# An antibody Fv against maize nitrate reductase, mutation by mutation

The surface this antibody covers is a patch of beta strands and neighboring loops, where charged and nonpolar side chains lie close together. It belongs to the FAD-binding domain of maize nitrate reductase [NADH] 1.

Target sequence: REKIHCRLVGKKELSRDVRLFRFSLPSPDQVLGLPIGKHIFVCASIEGKLCMRAYTPTSMVDEIGHFDLLVKVYFKNEHPKFPNGGLMTQYLDSLPVGSYIDVKGPLGHVEYT

Starting Fv: VH: QVQLVQSGAEVKKPGASVKVSCKGSGYTSFNQIIHWVRQAPGQRLEWIGEIFTLLAIAKYNQKFKGRVTLTVDISASTAYMELSSLRSEDTAVYYCAREYLRFNLSWFDIWGQGTLVTVSS VL: DVVMTQSPLSLPVTPGEPASISCRSSQSLQNSDGNILLNWYLQKPGQSPQLLIYGATNRFSGVPDRFSGSGSGTDFTLKISRVEAEDVGVYYCMQTLENPWTFGQGTKVEIK

Here is the predicted structure of the unmutated complex.
């Protein structure tokens, strides 16, 4: 499945370790078209390795052209069994607004209004 | 189409508590950041706190130090603000408002109609 | 807390004339990404506040173009190029840089 490039357009710290990330789709007329109970994959190169993690988007606003990710950040040295924490969640937390991420399937249809 | 509808006016005695409700209408899922703001007669607007309804994560203005509690009932699409140990200075109109977030900018795009709370002996 | 100071607190105007409202913050409202965390609200008589300007300079959807915002750092201005009768009410600036979010005292605009 083709990757789509989504721009980080909003970032809010809800608590010490919970973030809300808002991403725009490539066109303001698009929707993810994600079937109920399905997820998207966020893809990134982290420490020279390709990483892919599943996320189920949510939305705080019924606006076409955007989706939200609700992410718990797993920091380094906070969990004895996982000293490096969650690499993808830390990567997402490090992104400045305006950055892009790569997202891929399973994706539904692009819908226009 | 999205609205925030608040509970009616209340009259309370000093030392009592008040619980103001803020119901979101027009949807079946309550996934918002709801803020509470008050305005005493002739005074400026004052921020009380916020709650992310989906996870019930709240942040508070330290001025209210343990007197305010923000809660949510997701199934009722309703946020609540409870203020305890009421004083006459707490007489105000209390508003709920929805936060809209874009490019790390935030603002209140939807406000409830306000709830007058009067504290008198 | 970030202190927000407005002037004037009372602003009687003649319809069709311009109006200007100042807001100063006790510290810079510019975020590390360059955004300015300053909003303007209007509270018309008997109503809840409504957003006019976000990010110091951006008009909210549906707000007439006679309203404009400017400023940076700690000094901000809201201008109404031609005041209309429907513009009466109390204008507030608000910062969202840090908790608690704080408002100015308000500027009451009224027709004289």
């Amino acid at each position: 499945r083709e990757k789509i490039h989504c721009r980080l357009v909003g970032k809010k710290e809800l608590s010490r370790d919970v973030r809300l990330f808002r991403f725009s789709l490539p066109s303001p007329d698009q929707v993810l078209g994600l079937p109920i109970g399905k997820h998207i994959f966020v893809c990134a190169s982290i420490e020279g390795k390709l990483c892919m993690r599943a996320y189920t988007p949510t939305s705080m606003v019924d606006e076409i052209g955007h989706f939200d990710l609700l992410v718990k950040v797993y920091f380094k040295n906070e969990h004895p069994k996982f000293p490096n924490g969650g690499l993808m969640t830390q990567y997402l937390d490090s992104l400045p607004v305006g950055s892009y991420i790569d997202v891929k399937g399973p994706l539904g249809h692009v819908e226009y209004t | 189409q999205v609205q925030l509808v608040q509970s009616g006016a209340e009259v309370k005695k000093p030392g009592a508590s008040v619980k103001v409700s803020c119901k979101g209408s027009g949807y079946t899922s309550f996934n918002q950041i709801i803020h509470w703001v008050r305005q005493a007669p002739g005074q400026r607007l004052e921020w009380i706190g916020e709650i992310f309804t989906l996870l019930a994560i709240a942040k508070y203005n330290q001025k209210f130090k343990g007197r305010v509690t923000l809660t949510v009932d997701i199934s009722a699409s309703t946020a609540y603000m409870e203020l305890s140990s009421l004083r006459s200075e707490d007489t105000a109109v209390y508003y709920c408002a929805r936060e809209y977030l874009r490019f790390n900018l935030s603002w209140f795009d939807i406000w409830g109609q306000g709830t007058l709370v009067t504290v008198s002996s | 807390d970030v202190v927000m100071t407005q002037s004037p607190l009372s602003l009687p105007v003649t319809p069709g004339e311009p109006a200007s409202i100042s807001c100063r913050s006790s510290q810079s409202l510019q975020n590390s990404d360059g955004n300015i965390l300053l909003n303007w609200y209007l509270q018309k008589p008997g109503q809840s506040p409504q957003l006019l300007i976000y990010g110091a300079t951006n008009r909210f959807s549906g707000v007439p173009d006679r309203f404009s915002g400017s400023g940076s750092g700690t000094d901000f201005t809201l201008k109404i190029s031609r005041v209309e009768a429907e513009d009466v009410g109390v204008y507030y600036c608000m910062q969202t840089l840090e908790n608690p979010w704080t408002f100015g005292q308000g500027t009451k605009v009224e027709i004289k």

All structures here are models, and every effect on binding is predicted rather than measured. The prefixes H: and L: mark the antibody's heavy and light chains, while target residues have no prefix. Numbering is sequential along each chain and follows no antibody scheme. Each round mutates the current lead, meaning the best design so far.

## Round 1: H:Leu101Phe

H:Leu101, in the CDR-H3 loop, lies against Gly10, Lys11 and Lys12, and its backbone hydrogen-bonds to Arg22. Against the target, the H:Leu101Phe variant is predicted to perform better than the starting design, and it becomes the current lead.

The ring keeps those contacts and also rests on Leu20 and Arg22. Glycine has no side chain, so Gly10 probably leaves a hollow that phenylalanine fills more fully than leucine.

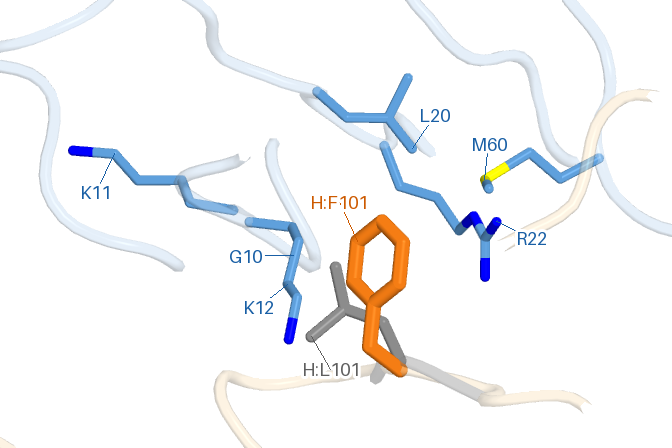
H:Leu101Phe near Gly10, Lys12, Leu20 and Arg22, with the old side chain gray, the new one orange and target residues blue. The close-ups each come from a single predicted structure, whose polar contacts are dashed; the text goes by what most predictions agree on, which may be fewer bonds.

## Round 2: H:Asn31Ala

In CDR-H1, H:Asn31 hydrogen-bonds to the Ser59 backbone and touches Met60. Once H:Asn31Ala is made, the modeled interaction is slightly strengthened, and the mutation is kept.

Alanine retains only the Met60 contact. An exposed hydrogen bond competes with water, so this one may have been worth little.

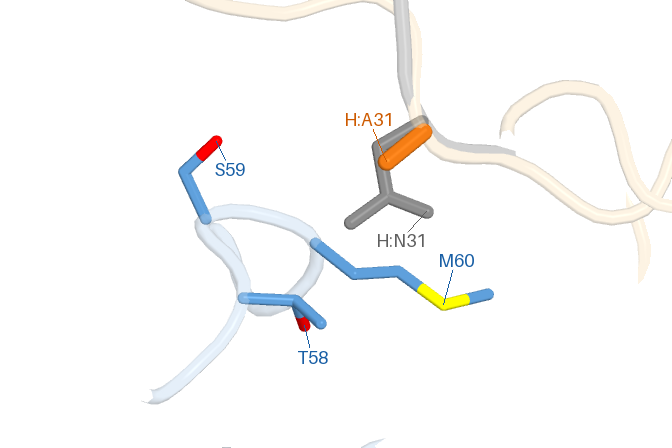
H:Asn31Ala beside Thr58, Ser59 and Met60.

## Round 3: H:Asn104Asp

H:Asn104 in CDR-H3 only grazes Lys11 and Val97. H:Asn104Asp leaves predicted binding flat, so the current lead stands.

Aspartate just brushes Val97 and forms no salt bridge, which suggests that its charge finds nothing useful here.

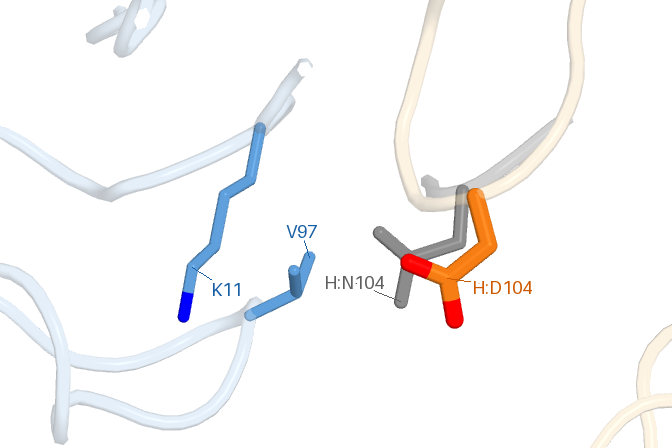
H:Asn104Asp with Lys11 and Val97.

## Round 4: H:Glu99Trp

H:Glu99 in CDR-H3 lies against Lys12 and forms a salt bridge with it. With H:Glu99Trp, the binder is expected to hold the target less firmly, and glutamate stays.

Tryptophan still touches Lys12 but cannot balance its charge, and the positive H:Lys59 now sits close to that lysine. Losing the charge pair is the likely cost.

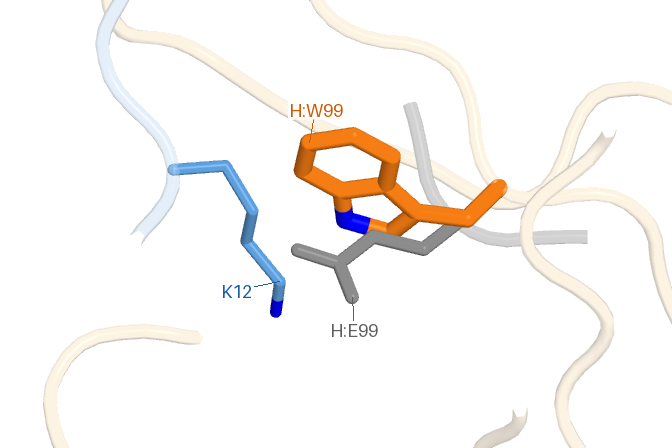
H:Glu99Trp next to Lys12.

## Round 5: H:Ile33Leu and H:Arg102Tyr

H:Ile33 in CDR-H1 touches Lys12, Leu14 and Met60, while H:Arg102 in CDR-H3 hardly reaches Val9 and His66. The double variant is predicted to perform slightly better than the current lead, and both mutations go forward.

Leucine keeps Lys12 and Met60, tyrosine settles against Val9, and H:Thr28 gains a hydrogen bond to Asp62. This round alone cannot say which mutation helps.

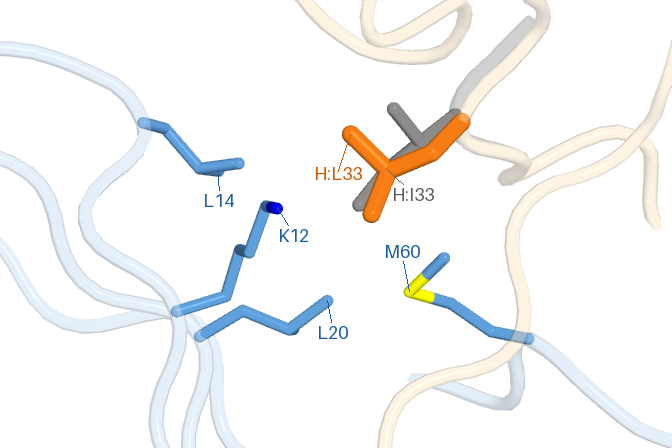
H:Ile33Leu among Lys12, Leu14, Leu20 and Met60.

## Round 6: H:Tyr102Gly

H:Tyr102 rests on Val9, and glycine removes its side chain altogether. Once H:Tyr102Gly is made, the computed interaction is preserved at about the same level. The current lead keeps tyrosine.

Glycine scarcely meets Val9, so the ring's contact seems to add little, although new contacts elsewhere could be compensating.

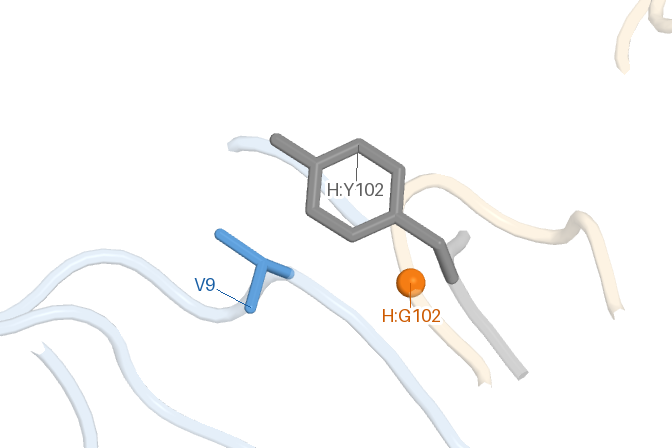
H:Tyr102Gly beside Val9.

## Round 7: H:Thr28Arg and H:Phe101Tyr

H:Thr28 in CDR-H1 hydrogen-bonds to Asp62, and H:Phe101 covers Gly10 through Lys12, Leu20, Arg22 and Met60. Together the mutations bring predicted binding down, and both are dropped.

Arginine forms a salt bridge with Glu63 and tyrosine a hydrogen bond with Asp68, but the Asp62 bond and several Met60 contacts disappear. The new polar pairs may not repay the cost of shedding water, and either mutation could be responsible.

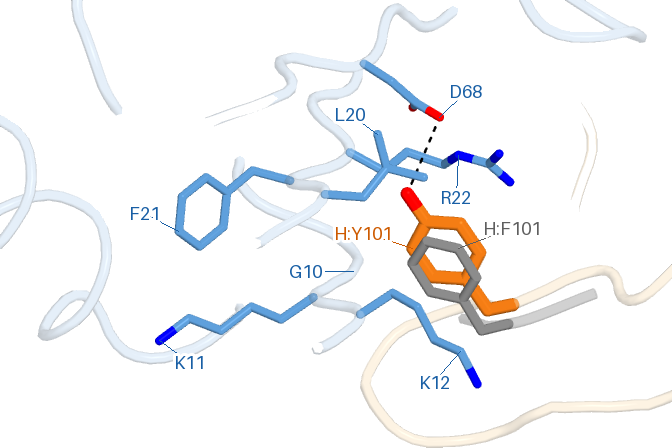
H:Phe101Tyr near Gly10, Leu20, Arg22 and Asp68.

## Round 8: H:Glu99Gln

H:Glu99 pairs with Lys12, and glutamine offers nearly the same shape without the charge. With H:Glu99Gln, the binder is predicted to hold the target far less firmly, so the mutation is discarded.

Glutamine makes only glancing contact with Lys12, and a salt bridge gained between H:Glu50 and that lysine does not make up the loss. Read with round 4, this points to a need for negative charge at this particular position.

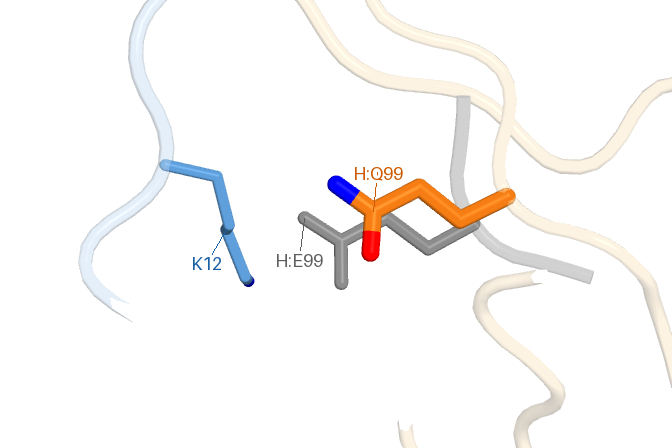
H:Glu99Gln next to Lys12.

## Round 9: H:Leu55Trp and H:Phe101Val

H:Leu55 in CDR-H2 leans on Leu70, while H:Phe101 spans the patch around Gly10 and Leu20. In the model, this variant performs far worse than the current lead and is set aside.

No reliable bound arrangement emerges, so there are no new contacts to read. Valine may underfill its site, tryptophan may crowd Leu70, or both.

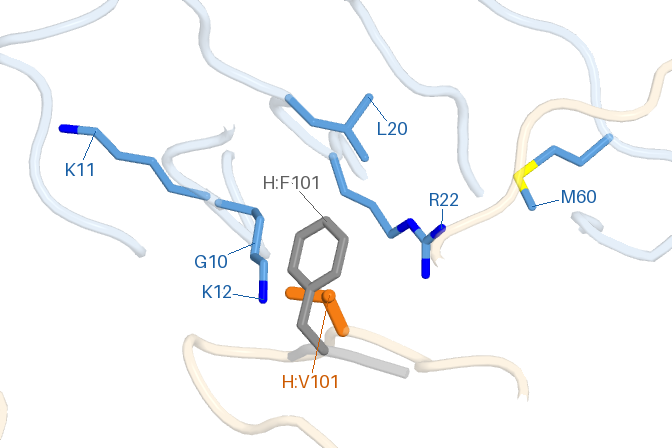
H:Phe101Val with Gly10, Lys12, Leu20 and Arg22.

## Round 10: H:Tyr102Arg

H:Tyr102, lying on Val9, returns to the original arginine. After this reversion, the predicted interaction is essentially preserved, and the current lead is unchanged.

Arginine only skims Val9. Since tyrosine, glycine and arginine fare alike, the slight gain in round 5 may owe more to H:Ile33Leu.

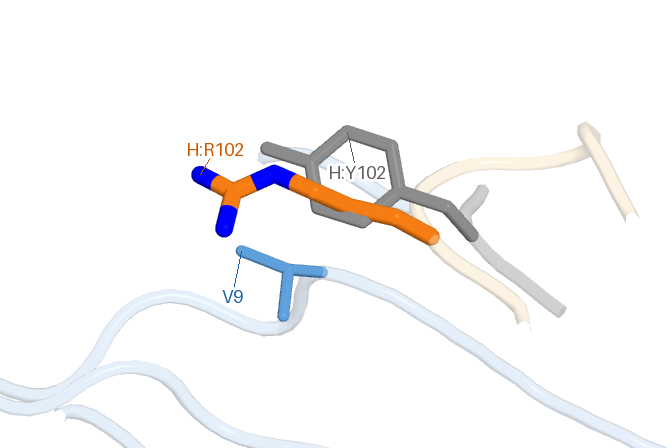
H:Tyr102Arg beside Val9.

## Round 11: H:Ala31Tyr and H:Phe101Glu

H:Ala31 sits at the fringe of Thr58, Ser59 and Met60, and H:Phe101 occupies its site over Gly10. These mutations send predicted binding sharply down, and neither is kept.

The model cannot place this binder with confidence. Although Lys11, Lys12 and Arg22 are positive, the ring probably meets their hydrocarbon stems, which would suit glutamate poorly. The bulky tyrosine may also interfere.

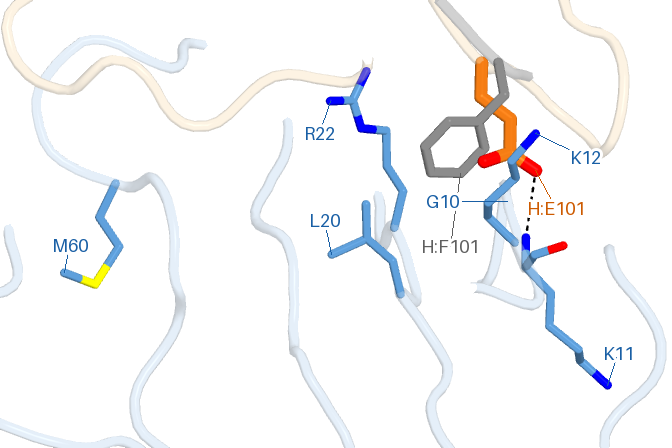
H:Phe101Glu with Gly10, Lys11, Lys12 and Arg22.

## Round 12: H:Tyr100Trp and H:Asn104Gly

In CDR-H3, H:Tyr100 touches Val61 and hydrogen-bonds to Glu63, whereas H:Asn104 has no lasting contact. With both mutations, the binder is expected to hold the target more firmly, and this variant becomes the current lead.

Tryptophan lies against Arg22 instead, and glycine stays clear of the target. H:Phe103 regains a contact with Arg7, and H:Ser106 hydrogen-bonds to Lys12. An indole ring suits arginine's flat, positive group, and glycine may let the loop relax, but their contributions are not separated.

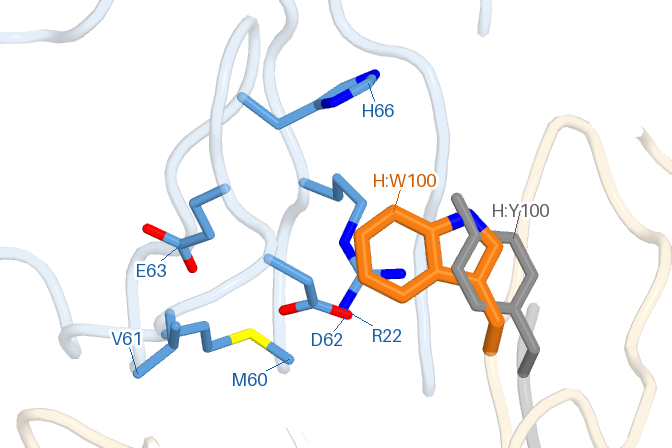
H:Tyr100Trp near Arg22, Val61 and Glu63.

## Round 13: H:Phe101Leu and H:Phe103Met

H:Phe101 covers Gly10 through Lys12, Leu20 and Arg22. H:Phe103 touches Arg7, Val9, Val97 and Gly98, and its backbone hydrogen-bonds to that of Val9. The variant is predicted to perform worse than the current lead, so both rings stay.

Both positions keep their backbone hydrogen bonds, but the leucine side chain reaches only Lys12, while methionine loses just Gly98. That imbalance, together with round 1, makes H:Phe101Leu the likelier cause.

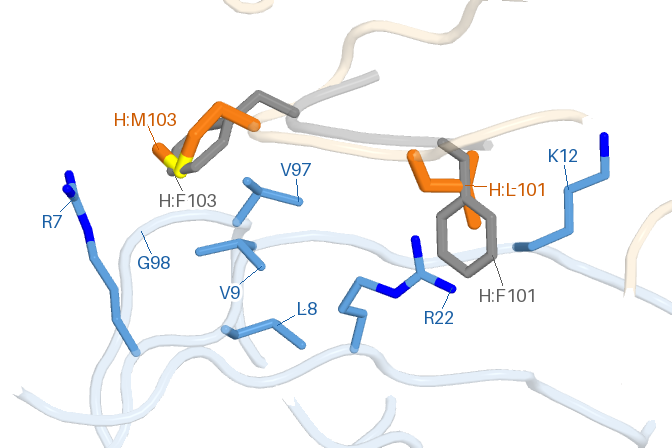
H:Phe103Met and H:Phe101Leu with Arg7, Val9, Lys12, Arg22 and Val97.

## Round 14: H:Phe52Val and H:Phe101Trp

H:Phe52 in CDR-H2 sits on Leu14, Leu20 and Leu70, sharing Leu20 with H:Phe101 over Gly10. Once both are mutated, the computed interaction is severely undermined, and the pair is rejected.

The modeled complex is too uncertain to interpret. Valine could leave the leucine cluster uncovered, and tryptophan could be too large for its site.

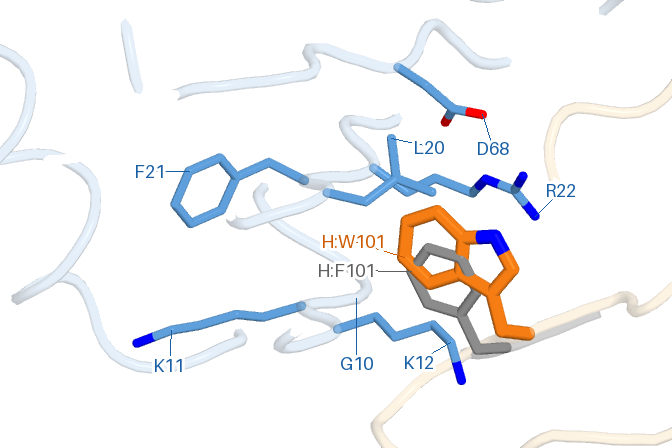
H:Phe101Trp near Gly10, Leu20, Arg22 and Asp68.

## Round 15: H:Leu33Tyr

H:Leu33 now touches only Lys12. With H:Leu33Tyr on the binder, predicted binding stays level, and leucine remains.

Tyrosine adds Leu14, but CDR-H2 gives up contacts with Leu70, Leu14 and the Glu13 backbone. The gains and losses plausibly cancel.

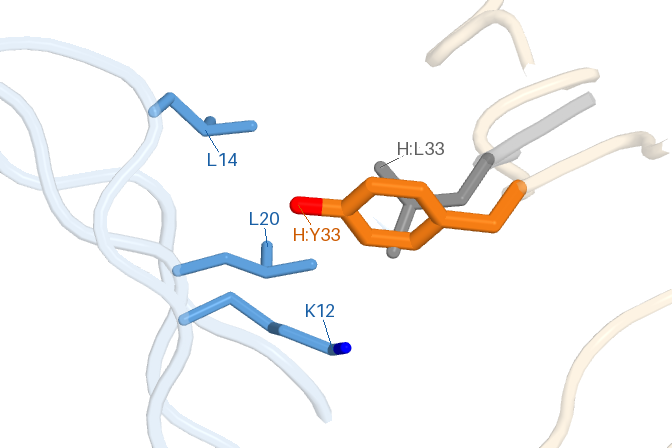
H:Leu33Tyr among Lys12, Leu14 and Leu20.

## Round 16: H:Ala31Asn and H:Trp100Tyr

H:Ala31 touches Thr58 and H:Trp100 rests on Arg22, and both revert to their starting residues. With these reversions, the modeled binder holds the target less firmly, so they are not adopted.

Asparagine hydrogen-bonds to Thr58 and the Ser59 backbone, and tyrosine leaves Arg22 for Val61 and a hydrogen bond to Glu63. As in round 7, extra polar contacts seem not to offset lost packing, though the effect cannot be assigned to one mutation.

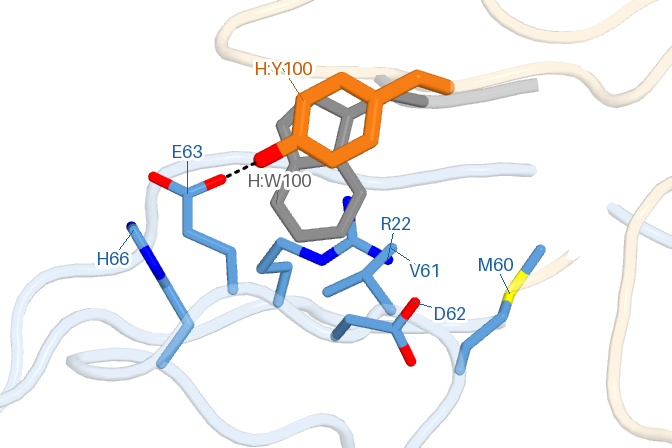
H:Trp100Tyr near Arg22, Val61 and Glu63.

## Round 17: H:Trp100Phe and H:Phe103Met

H:Trp100 lies on Arg22, and H:Phe103 on Arg7, Val9, Val97 and Gly98. This variant is predicted to perform on par with the current lead, which stays in place.

Phenylalanine keeps Arg22 and adds Glu63, while methionine keeps everything except Gly98. Both seem adequate substitutes, which further implicates H:Phe101Leu in round 13.

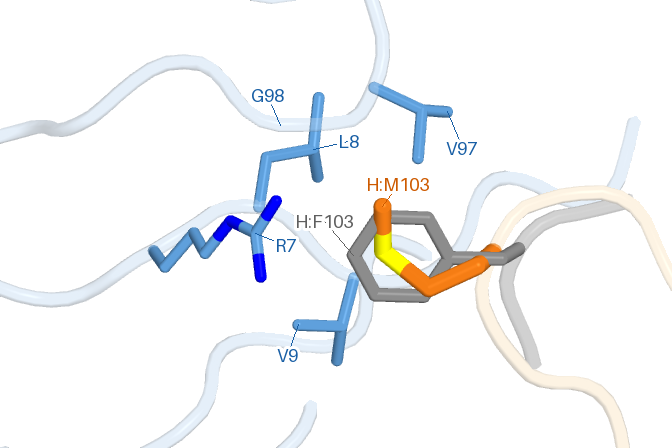
H:Phe103Met with Arg7, Val9, Val97 and Gly98.

## Round 18: H:Arg98Lys

H:Arg98, at the base of CDR-H3, makes no consistent contact with the target. Once H:Arg98Lys is made, the predicted interaction is much as before, and arginine is retained.

Lysine forms a salt bridge with Glu63. The contacts do not explain why this brings no gain.

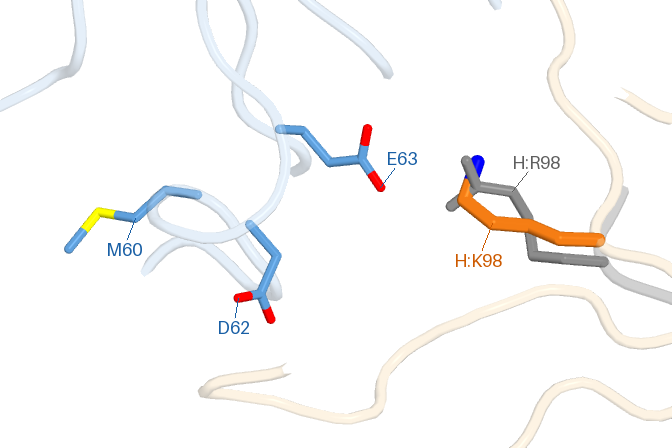
H:Arg98Lys near Met60, Asp62 and Glu63.

## The final design

The best design overall comes from round 12 and carries H:Asn31Ala, H:Ile33Leu, H:Tyr100Trp, H:Leu101Phe, H:Arg102Tyr and H:Asn104Gly. It is predicted to bind far better than the starting Fv, through a confidently modeled interface formed by the heavy chain.

Final Fv: VH: QVQLVQSGAEVKKPGASVKVSCKGSGYTSFAQLIHWVRQAPGQRLEWIGEIFTLLAIAKYNQKFKGRVTLTVDISASTAYMELSSLRSEDTAVYYCAREWFYFGLSWFDIWGQGTLVTVSS VL: DVVMTQSPLSLPVTPGEPASISCRSSQSLQNSDGNILLNWYLQKPGQSPQLLIYGATNRFSGVPDRFSGSGSGTDFTLKISRVEAEDVGVYYCMQTLENPWTFGQGTKVEIK

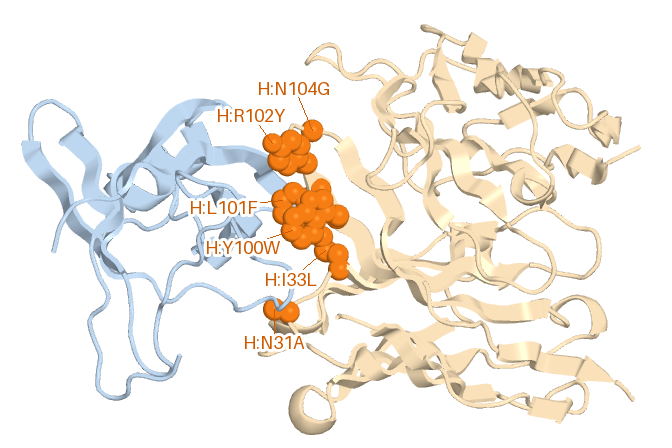
The whole final complex, with the target pale blue, the binder pale orange and the side chains that differ from the start as orange spheres.

## What this target wants from a binder

The predictions favor a CDR-H3 that brings a negative charge to Lys12 through H:Glu99 and lays a plain aromatic ring, H:Phe101, across Gly10, Leu20 and their neighbors. Single mutations support both choices. Paired mutations suggest that H:100 is best served by tryptophan or phenylalanine against Arg22, and that H:103 accepts phenylalanine or methionine over Val9, where its backbone also bonds. In CDR-H2, H:Phe52, H:Leu55 and H:Ile57 cover the target's leucine cluster, though none is tested alone.

Elsewhere the preferences are mild. Alanine has a slight edge over asparagine at H:31, leucine and tyrosine serve equally at H:33, and H:102 and H:104 tolerate quite different residues.

The predictions argue against removing the charge at H:99 or replacing H:Phe101. Every variant with a smaller, larger or more polar residue at H:101 does worse, although only leucine is compared in isolation. They also give little reason to chase hydrogen bonds or salt bridges along Thr58 to Glu63, favoring instead close nonpolar packing on the strands around the charge pair with Lys12.